# Substitutions in a nanobody against a Dreissena polymorpha TUDOR domain protein

The target was the hypervirulence associated protein TUDOR domain-containing protein of Dreissena polymorpha.

Target sequence: MTLWAAQARTAKFVGRQIRHKWIVDKETKKSKWYIGTVIDVVSGKDGDPQAVHEVLYKGEDNPYEVDGLQRDLDEGSLKFVDI

Starting nanobody, numbered sequentially: EVQLVESGGGLVQPGGSLRLSCTTSTSLFSFDILGWYRQAPGKQRELVASIDTDDTTNYADSMKGRFTISRDNARNTVFLEMNNLTTEDTAVYYCNAKELILESVYLLYWGQGTQVTVSS

In silico complex, binder last:
Amino acid sequence: MTLWAAQARTAKFVGRQIRHKWIVDKETKKSKWYIGTVIDVVSGKDGDPQAVHEVLYKGEDNPYEVDGLQRDLDEGSLKFVDI
Amino acid sequence: EVQLVESGGGLVQPGGSLRLSCTTSTSLFSFDILGWYRQAPGKQRELVASIDTDDTTNYADSMKGRFTISRDNARNTVFLEMNNLTTEDTAVYYCNAKELILESVYLLYWGQGTQVTVSS
Repeated sequence: MTLWAAQARTAKFVGRQIRHKWIVDKETKKSKWYIGTVIDVVSGKDGDPQAVHEVLYKGEDNPYEVDGLQRDLDEGSLKFVDI
Repeated sequence: EVQLVESGGGLVQPGGSLRLSCTTSTSLFSFDILGWYRQAPGKQRELVASIDTDDTTNYADSMKGRFTISRDNARNTVFLEMNNLTTEDTAVYYCNAKELILESVYLLYWGQGTQVTVSS
């Protein structure tokens, strides 16, 4: 409990590049990985598990408001692009 | 494609009032949430006010009672009426529109911003 909760509160996303898995076809449940940059917070503070972020995905002109980045990281449907 | 154009910013004395306008290039009913954000230099962008398709409004706690969001669907225009302004209200004010794509994911549209400066 406490280790998981502490780990969930330590990740900061603003300025980071991510790979993020999205369902792209609700009928077939197919998913795809997208590369994006977390460019800002919309609500809350970066590093807060309840924060809502602004993400600009590669090839898109407009950003998306996305919640649950920490949850997605913990579940493996979001990964940082580290090299 | 979608364009949001703010107007009505400017210089105002403390205690004064301004009305901001945001005209969209498409029907306001194309969006699920319309709103205003502001950003002062060196600060995080913050919500000022939002309005949904049912005319339910939300205000940041510090703006309640002084600011009013409204819209004119016939003119594709969203308004922010700002009263009792103080120097802490000095910021660039951005019009924002959100289109729901998934259950909790919105596509965002931003205007270029209009400067509001409160100075004596």

All structures and effects on binding described here were computed rather than measured.

## Trial 1: L108N

Much weaker binding was computed for L108N. In the binder's CDR3 loop, L108 had nestled against target E54, P63, Y64 and E65, while its backbone hydrogen-bonded to N62 and P63. Asparagine is similar in size but polar, so it probably could not replace that nonpolar packing. The variant could not be placed reliably on the target, and the starting design remained the parent sequence.

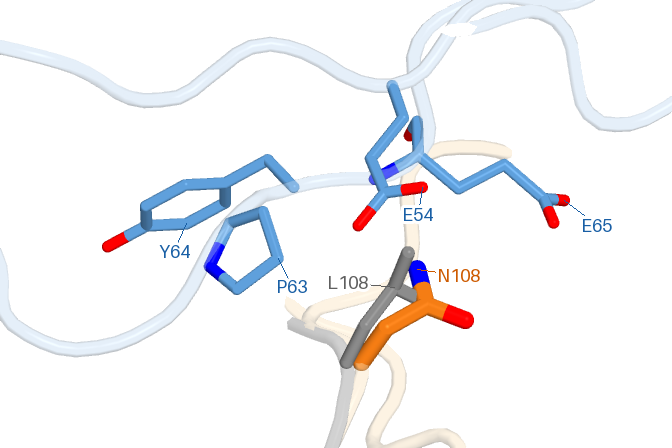
L108N overlaid on the parent pose, with the old side chain gray, the new one orange, and target E54, P63, Y64 and E65 blue. Here and below, any dashes link polar atoms that lie close in one sampled model; the discussion ignores those that don't recur across predictions.

## Trial 2: Y109D

Predicted binding with Y109D worsened sharply. The CDR3 tyrosine had rested against target N62. Aspartate removed the ring and brought negative charge toward an acidic site, either of which might explain why no dependable complex emerged. The substitution was dropped.

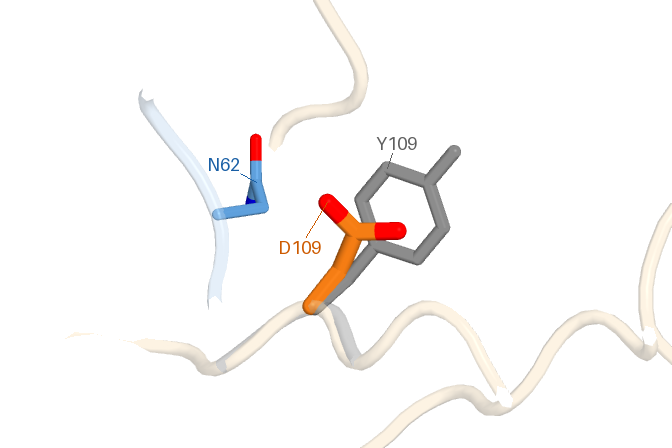
Y109D overlaid on the parent pose beside target N62.

## Trial 3: L108Q

The L108Q variant was modelled as a far worse binder than the parent sequence and was discarded. Glutamine reaches farther than asparagine, yet it too gave no convincing fit, suggesting that extra length could not make an amide suit the patch around target P63 and Y64.

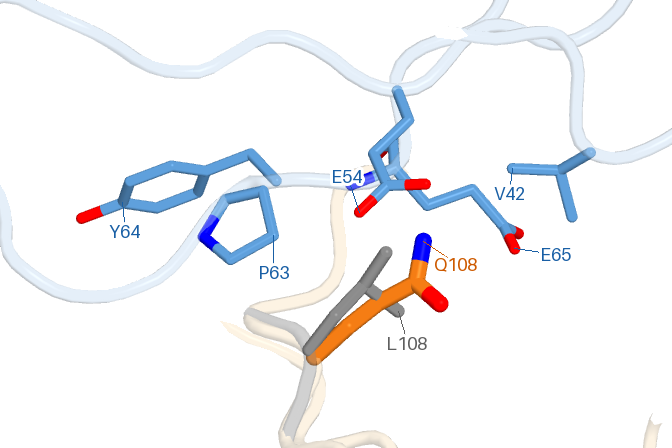
L108Q overlaid on the parent pose near target V42, E54, P63, Y64 and E65.

## Trial 4: S104G

As a variant of the parent sequence, S104G was predicted to be a stronger binder. The CDR3 serine had only grazed target E65 and D67, whereas glycine formed a main-chain hydrogen bond with the backbone of D67. Lacking a side chain, it may have let the loop bend closer. Although framework Y37 and Q44 lost their respective packing against target V42 and V41, S104G was carried forward.

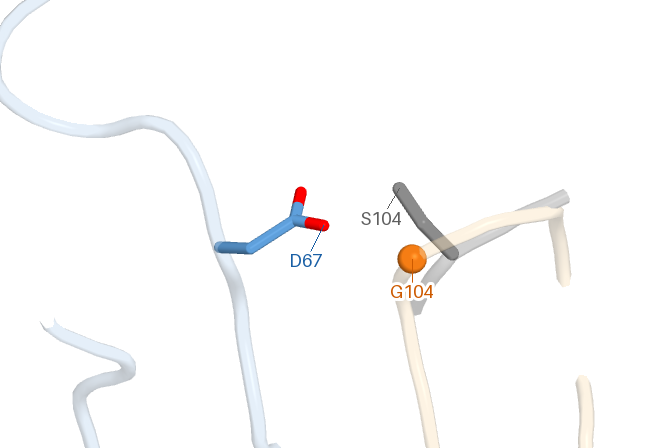
S104G beside target D67.

## Trial 5: L102R

After L102R, the binder was expected to bind more tightly. Both residues at this CDR3 position lay against target W22, so the contacts did not clearly explain the gain. Arginine can pair its positive charge with an aromatic ring, which may have helped. L102R joined S104G in the parent sequence.

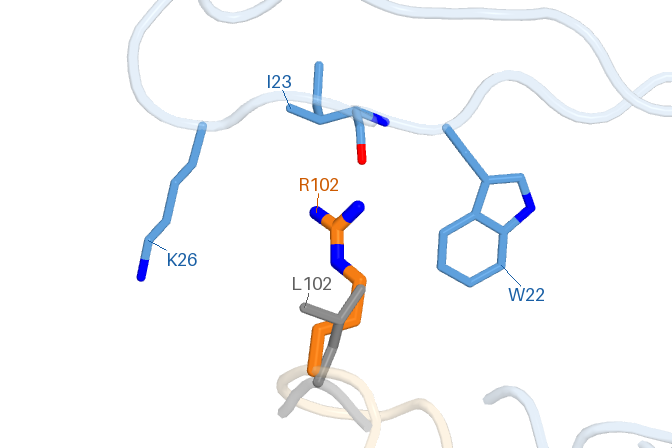
L102R near target W22, I23 and K26.

## Trial 6: L108R

Introduced into this binder, L108R was a major setback for predicted binding. Target E54 and E65 might look like partners for arginine, but no reliable bound arrangement was found. Leucine's close fit against them apparently mattered more than an opposite charge, and L108 stayed.

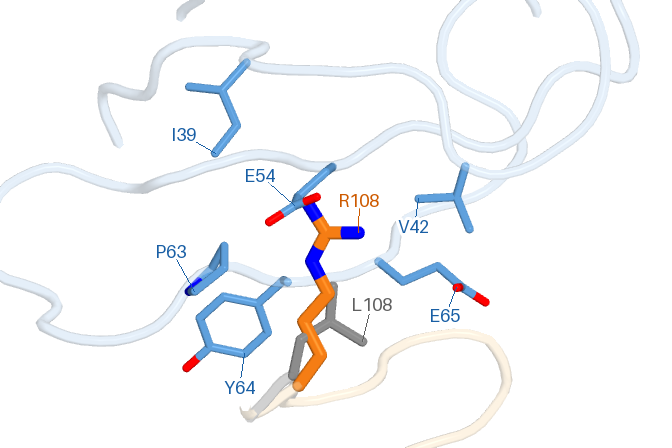
L108R overlaid on the parent pose among target I39, V42, E54, P63, Y64 and E65.

## Trial 7: Y106D/L108V

Far weaker binding was computed for Y106D/L108V. In CDR3, Y106 had leaned on target E65 and shared a backbone hydrogen bond with it. Aspartate could have repelled that glutamate, while the shorter valine may have underfilled leucine's space. The pair gave no trustworthy complex and was rejected, with the two effects unseparated.

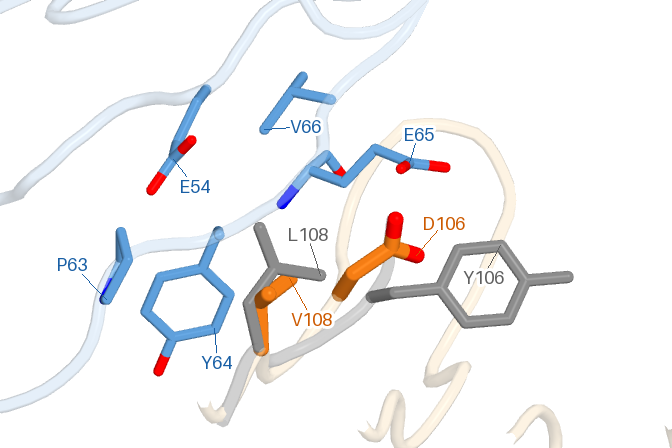
Y106D/L108V overlaid on the parent pose near target E54, P63, Y64, E65 and V66.

## Trial 8: Y106F

Binding with Y106F worsened in the prediction. Phenylalanine kept the backbone hydrogen bond to target E65 but lost the packing against it. Tyrosine's hydroxyl, the only chemical difference, presumably helped seat the ring beside the glutamate. Y106 was retained.

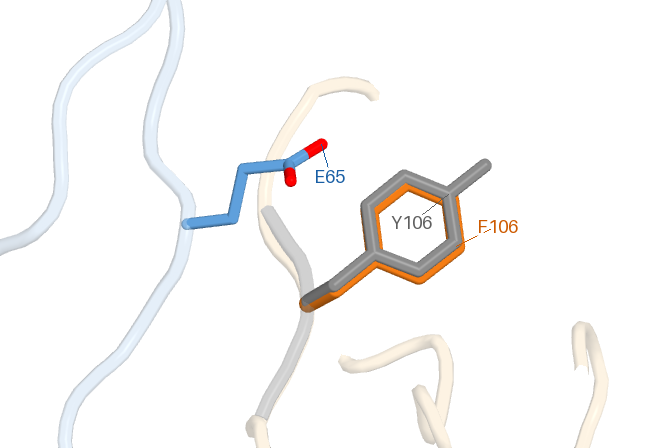
Y106F beside target E65.

## Trial 9: L108N

Tried again, now alongside L102R/S104G, L108N made a far worse predicted binder than the parent sequence. The variant again lacked a well-defined position on the target. The gains elsewhere in CDR3 evidently could not compensate for losing leucine, which was kept.

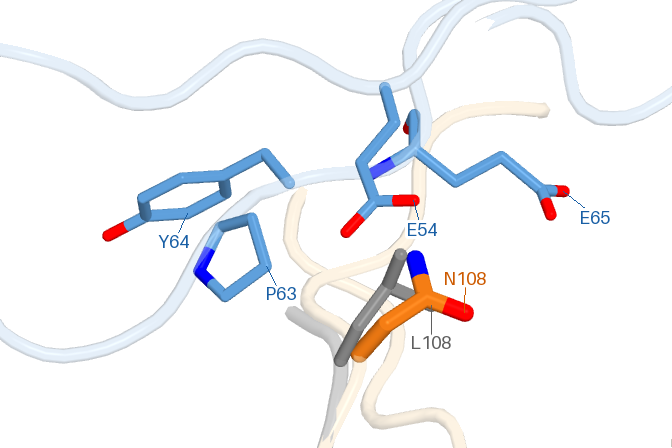
L108N overlaid on the parent pose near target E54, P63, Y64 and E65.

## Trial 10: I101Y

The I101Y variant was computed to be a weaker binder of the target. Both isoleucine and tyrosine at this CDR3 position touched target Y64. Binder Q44 even regained packing with target V41 and a hydrogen bond to G44, and binder V105 regained contact with Y64. These contacts did not explain the decline, and I101Y was set aside.

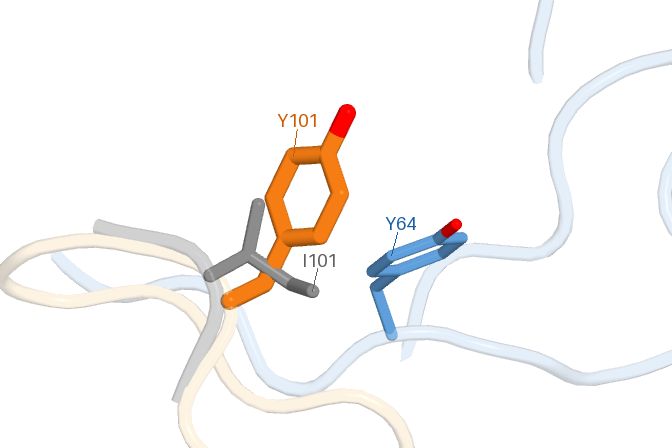
I101Y beside target Y64.

## Trial 11: L107F/Y109L

After L107F/Y109L, the binder was expected to bind much more loosely. In CDR3, L107 had lain against target N62 and Y64, and Y109 against N62. Both replacements were hydrophobic, yet no credible complex formed in the model, hinting that shape mattered here. Neither could be blamed individually, and neither was kept.

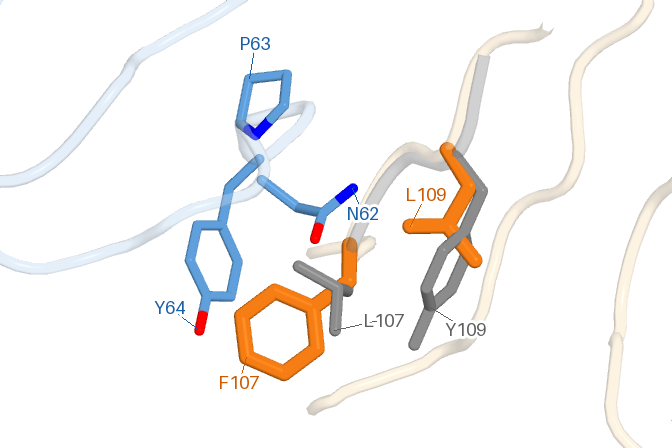
L107F/Y109L overlaid on the parent pose near target N62, P63 and Y64.

## Trial 12: G104I

G104I was a large setback for modelled binding. Glycine had supplied the backbone hydrogen bond to target D67, whereas the variant had no clear binding mode. Branched isoleucine restricts the backbone and adds bulk, either of which could have prevented that close approach. Glycine stayed.

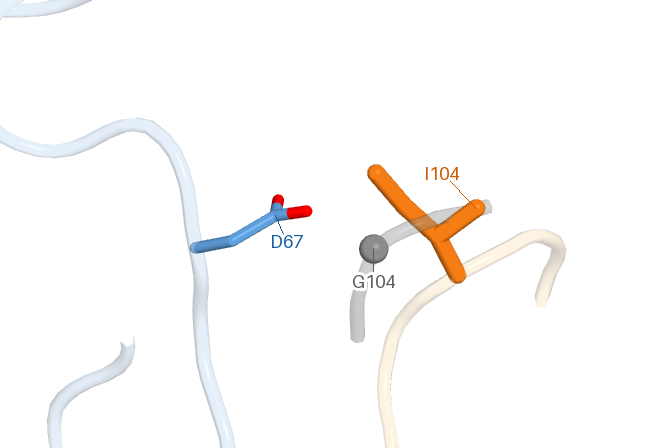
G104I overlaid on the parent pose beside target D67.

## Trial 13: K98T/L108E

Much weaker binding was computed for K98T/L108E. In CDR3, K98 had pressed against target E65 and formed a salt bridge with it. Threonine removed that positive charge, while glutamate put a negative one where leucine had met target E54 and E65. Either could have caused the loss of a reliable fit, and the pair was discarded.

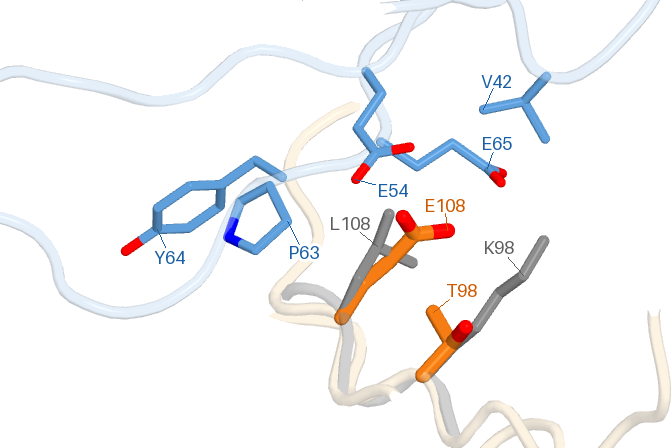
K98T/L108E overlaid on the parent pose near target V42, E54, P63, Y64 and E65.

## Trial 14: G104W

Predicted binding with G104W worsened greatly, and the parent sequence stood. Like isoleucine, tryptophan left the binder's placement uncertain. Since even serine had trailed glycine, the loop near target D67 seemed to need either minimal bulk or glycine's backbone freedom.

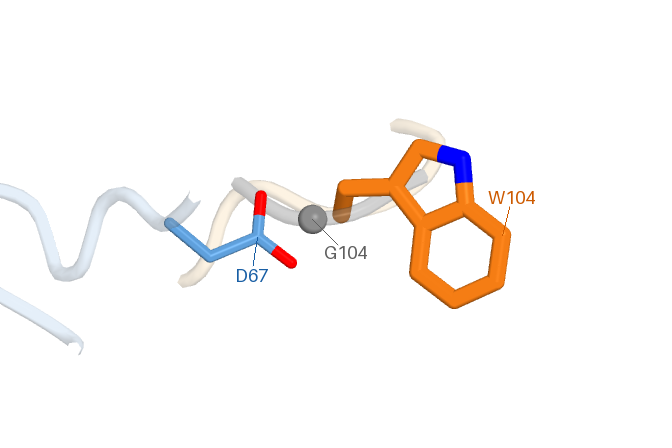
G104W overlaid on the parent pose beside target D67.

## Trial 15: L108Y

The L108Y variant was predicted to be a far worse binder than the parent sequence and was dropped. Tyrosine offered ample surface for packing, but no convincing complex resulted. Its rigid ring and polar tip probably fitted poorly where compact leucine had sat against target E54 and P63.

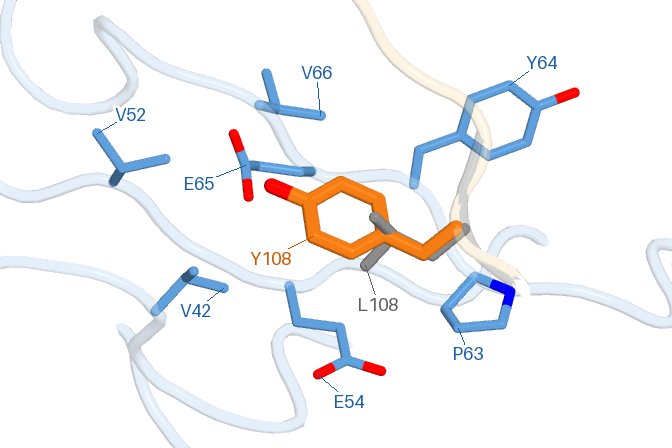
L108Y overlaid on the parent pose among target V42, V52, E54, P63, Y64, E65 and V66.

## Trial 16: T56R

As a variant of the parent sequence, T56R was modelled as a stronger binder. Neither residue at this CDR2 position made lasting contact with the target. Elsewhere, binder Q44 recovered its hydrogen bond to the backbone of target G44, and binder V105 its contact with target Y64. Those contacts had also returned with I101Y, so they were an incomplete explanation at best. Long-range attraction to the acidic site may have contributed. T56R was carried forward.

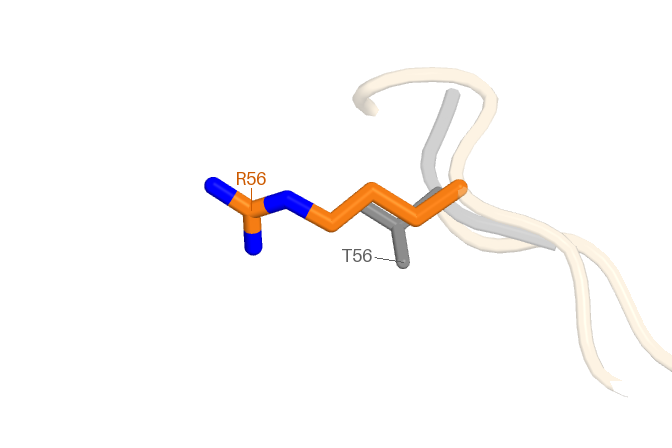
T56R, with no target residue near enough to be drawn.

## Trial 17: T53P/E99K

After T53P/E99K, the binder was expected to bind more tightly. Neither position 53 in CDR2 nor position 99 in CDR3 consistently touched the target, before or after, so direct contacts offered no explanation. Proline might have stiffened its loop, and the charge reversal might have eased repulsion from the acidic site. Both were kept, although their separate contributions were unknown.

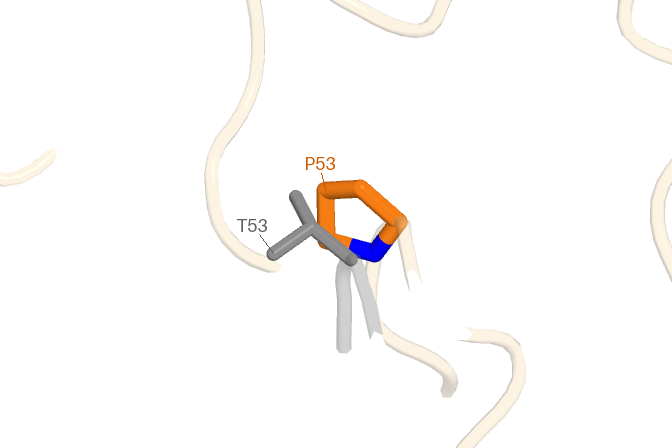
T53P, with no target residue near enough to be drawn.

## The final design: T53P/T56R/E99K/L102R/S104G

The best design overall: EVQLVESGGGLVQPGGSLRLSCTTSTSLFSFDILGWYRQAPGKQRELVASIDPDDRTNYADSMKGRFTISRDNARNTVFLEMNNLTTEDTAVYYCNAKKLIREGVYLLYWGQGTQVTVSS

This design was predicted to bind far better than the starting nanobody, and its interface was modelled with confidence. Binder R102 lay against target W22 and hydrogen-bonded to the backbone of I23, while binder V105 touched target W22, Y64 and V66. The framework packing lost with S104G was present again.

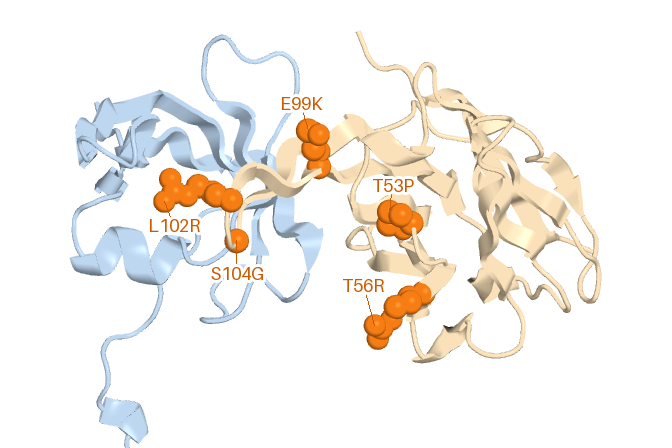
The final complex, with the target pale blue, the binder pale orange and the side chains that differ from the start as orange spheres.

## What this target wants from a binder

The predictions favored a CDR3 running along target N62 to D67, held by backbone hydrogen bonds from binder positions 104, 106 and 108. They preferred flexible glycine at 104, tyrosine with its hydroxyl at 106, and nonpolar, medium-sized leucine at 108. Isoleucine was preferred to tyrosine at 101, beside target Y64, and arginine to leucine at 102, beside target W22. Binder K98, L107 and Y109 also appeared worth keeping for charge pairing or packing, though K98 and L107 were changed only alongside other residues.

The framework contributed too, although its contacts were never tested by substitution. Binder R45 formed salt bridges with target D40 and E54, binder W110 hydrogen-bonded to E54, and binder Y37 and Q44 met target V42 and V41.

The predictions argued against polar, charged or aromatic replacements for L108, bulk at 104, and new acidic residues along the contacting part of CDR3. They tended to favor added positive charge, provided the closely fitted center of the interface was left intact.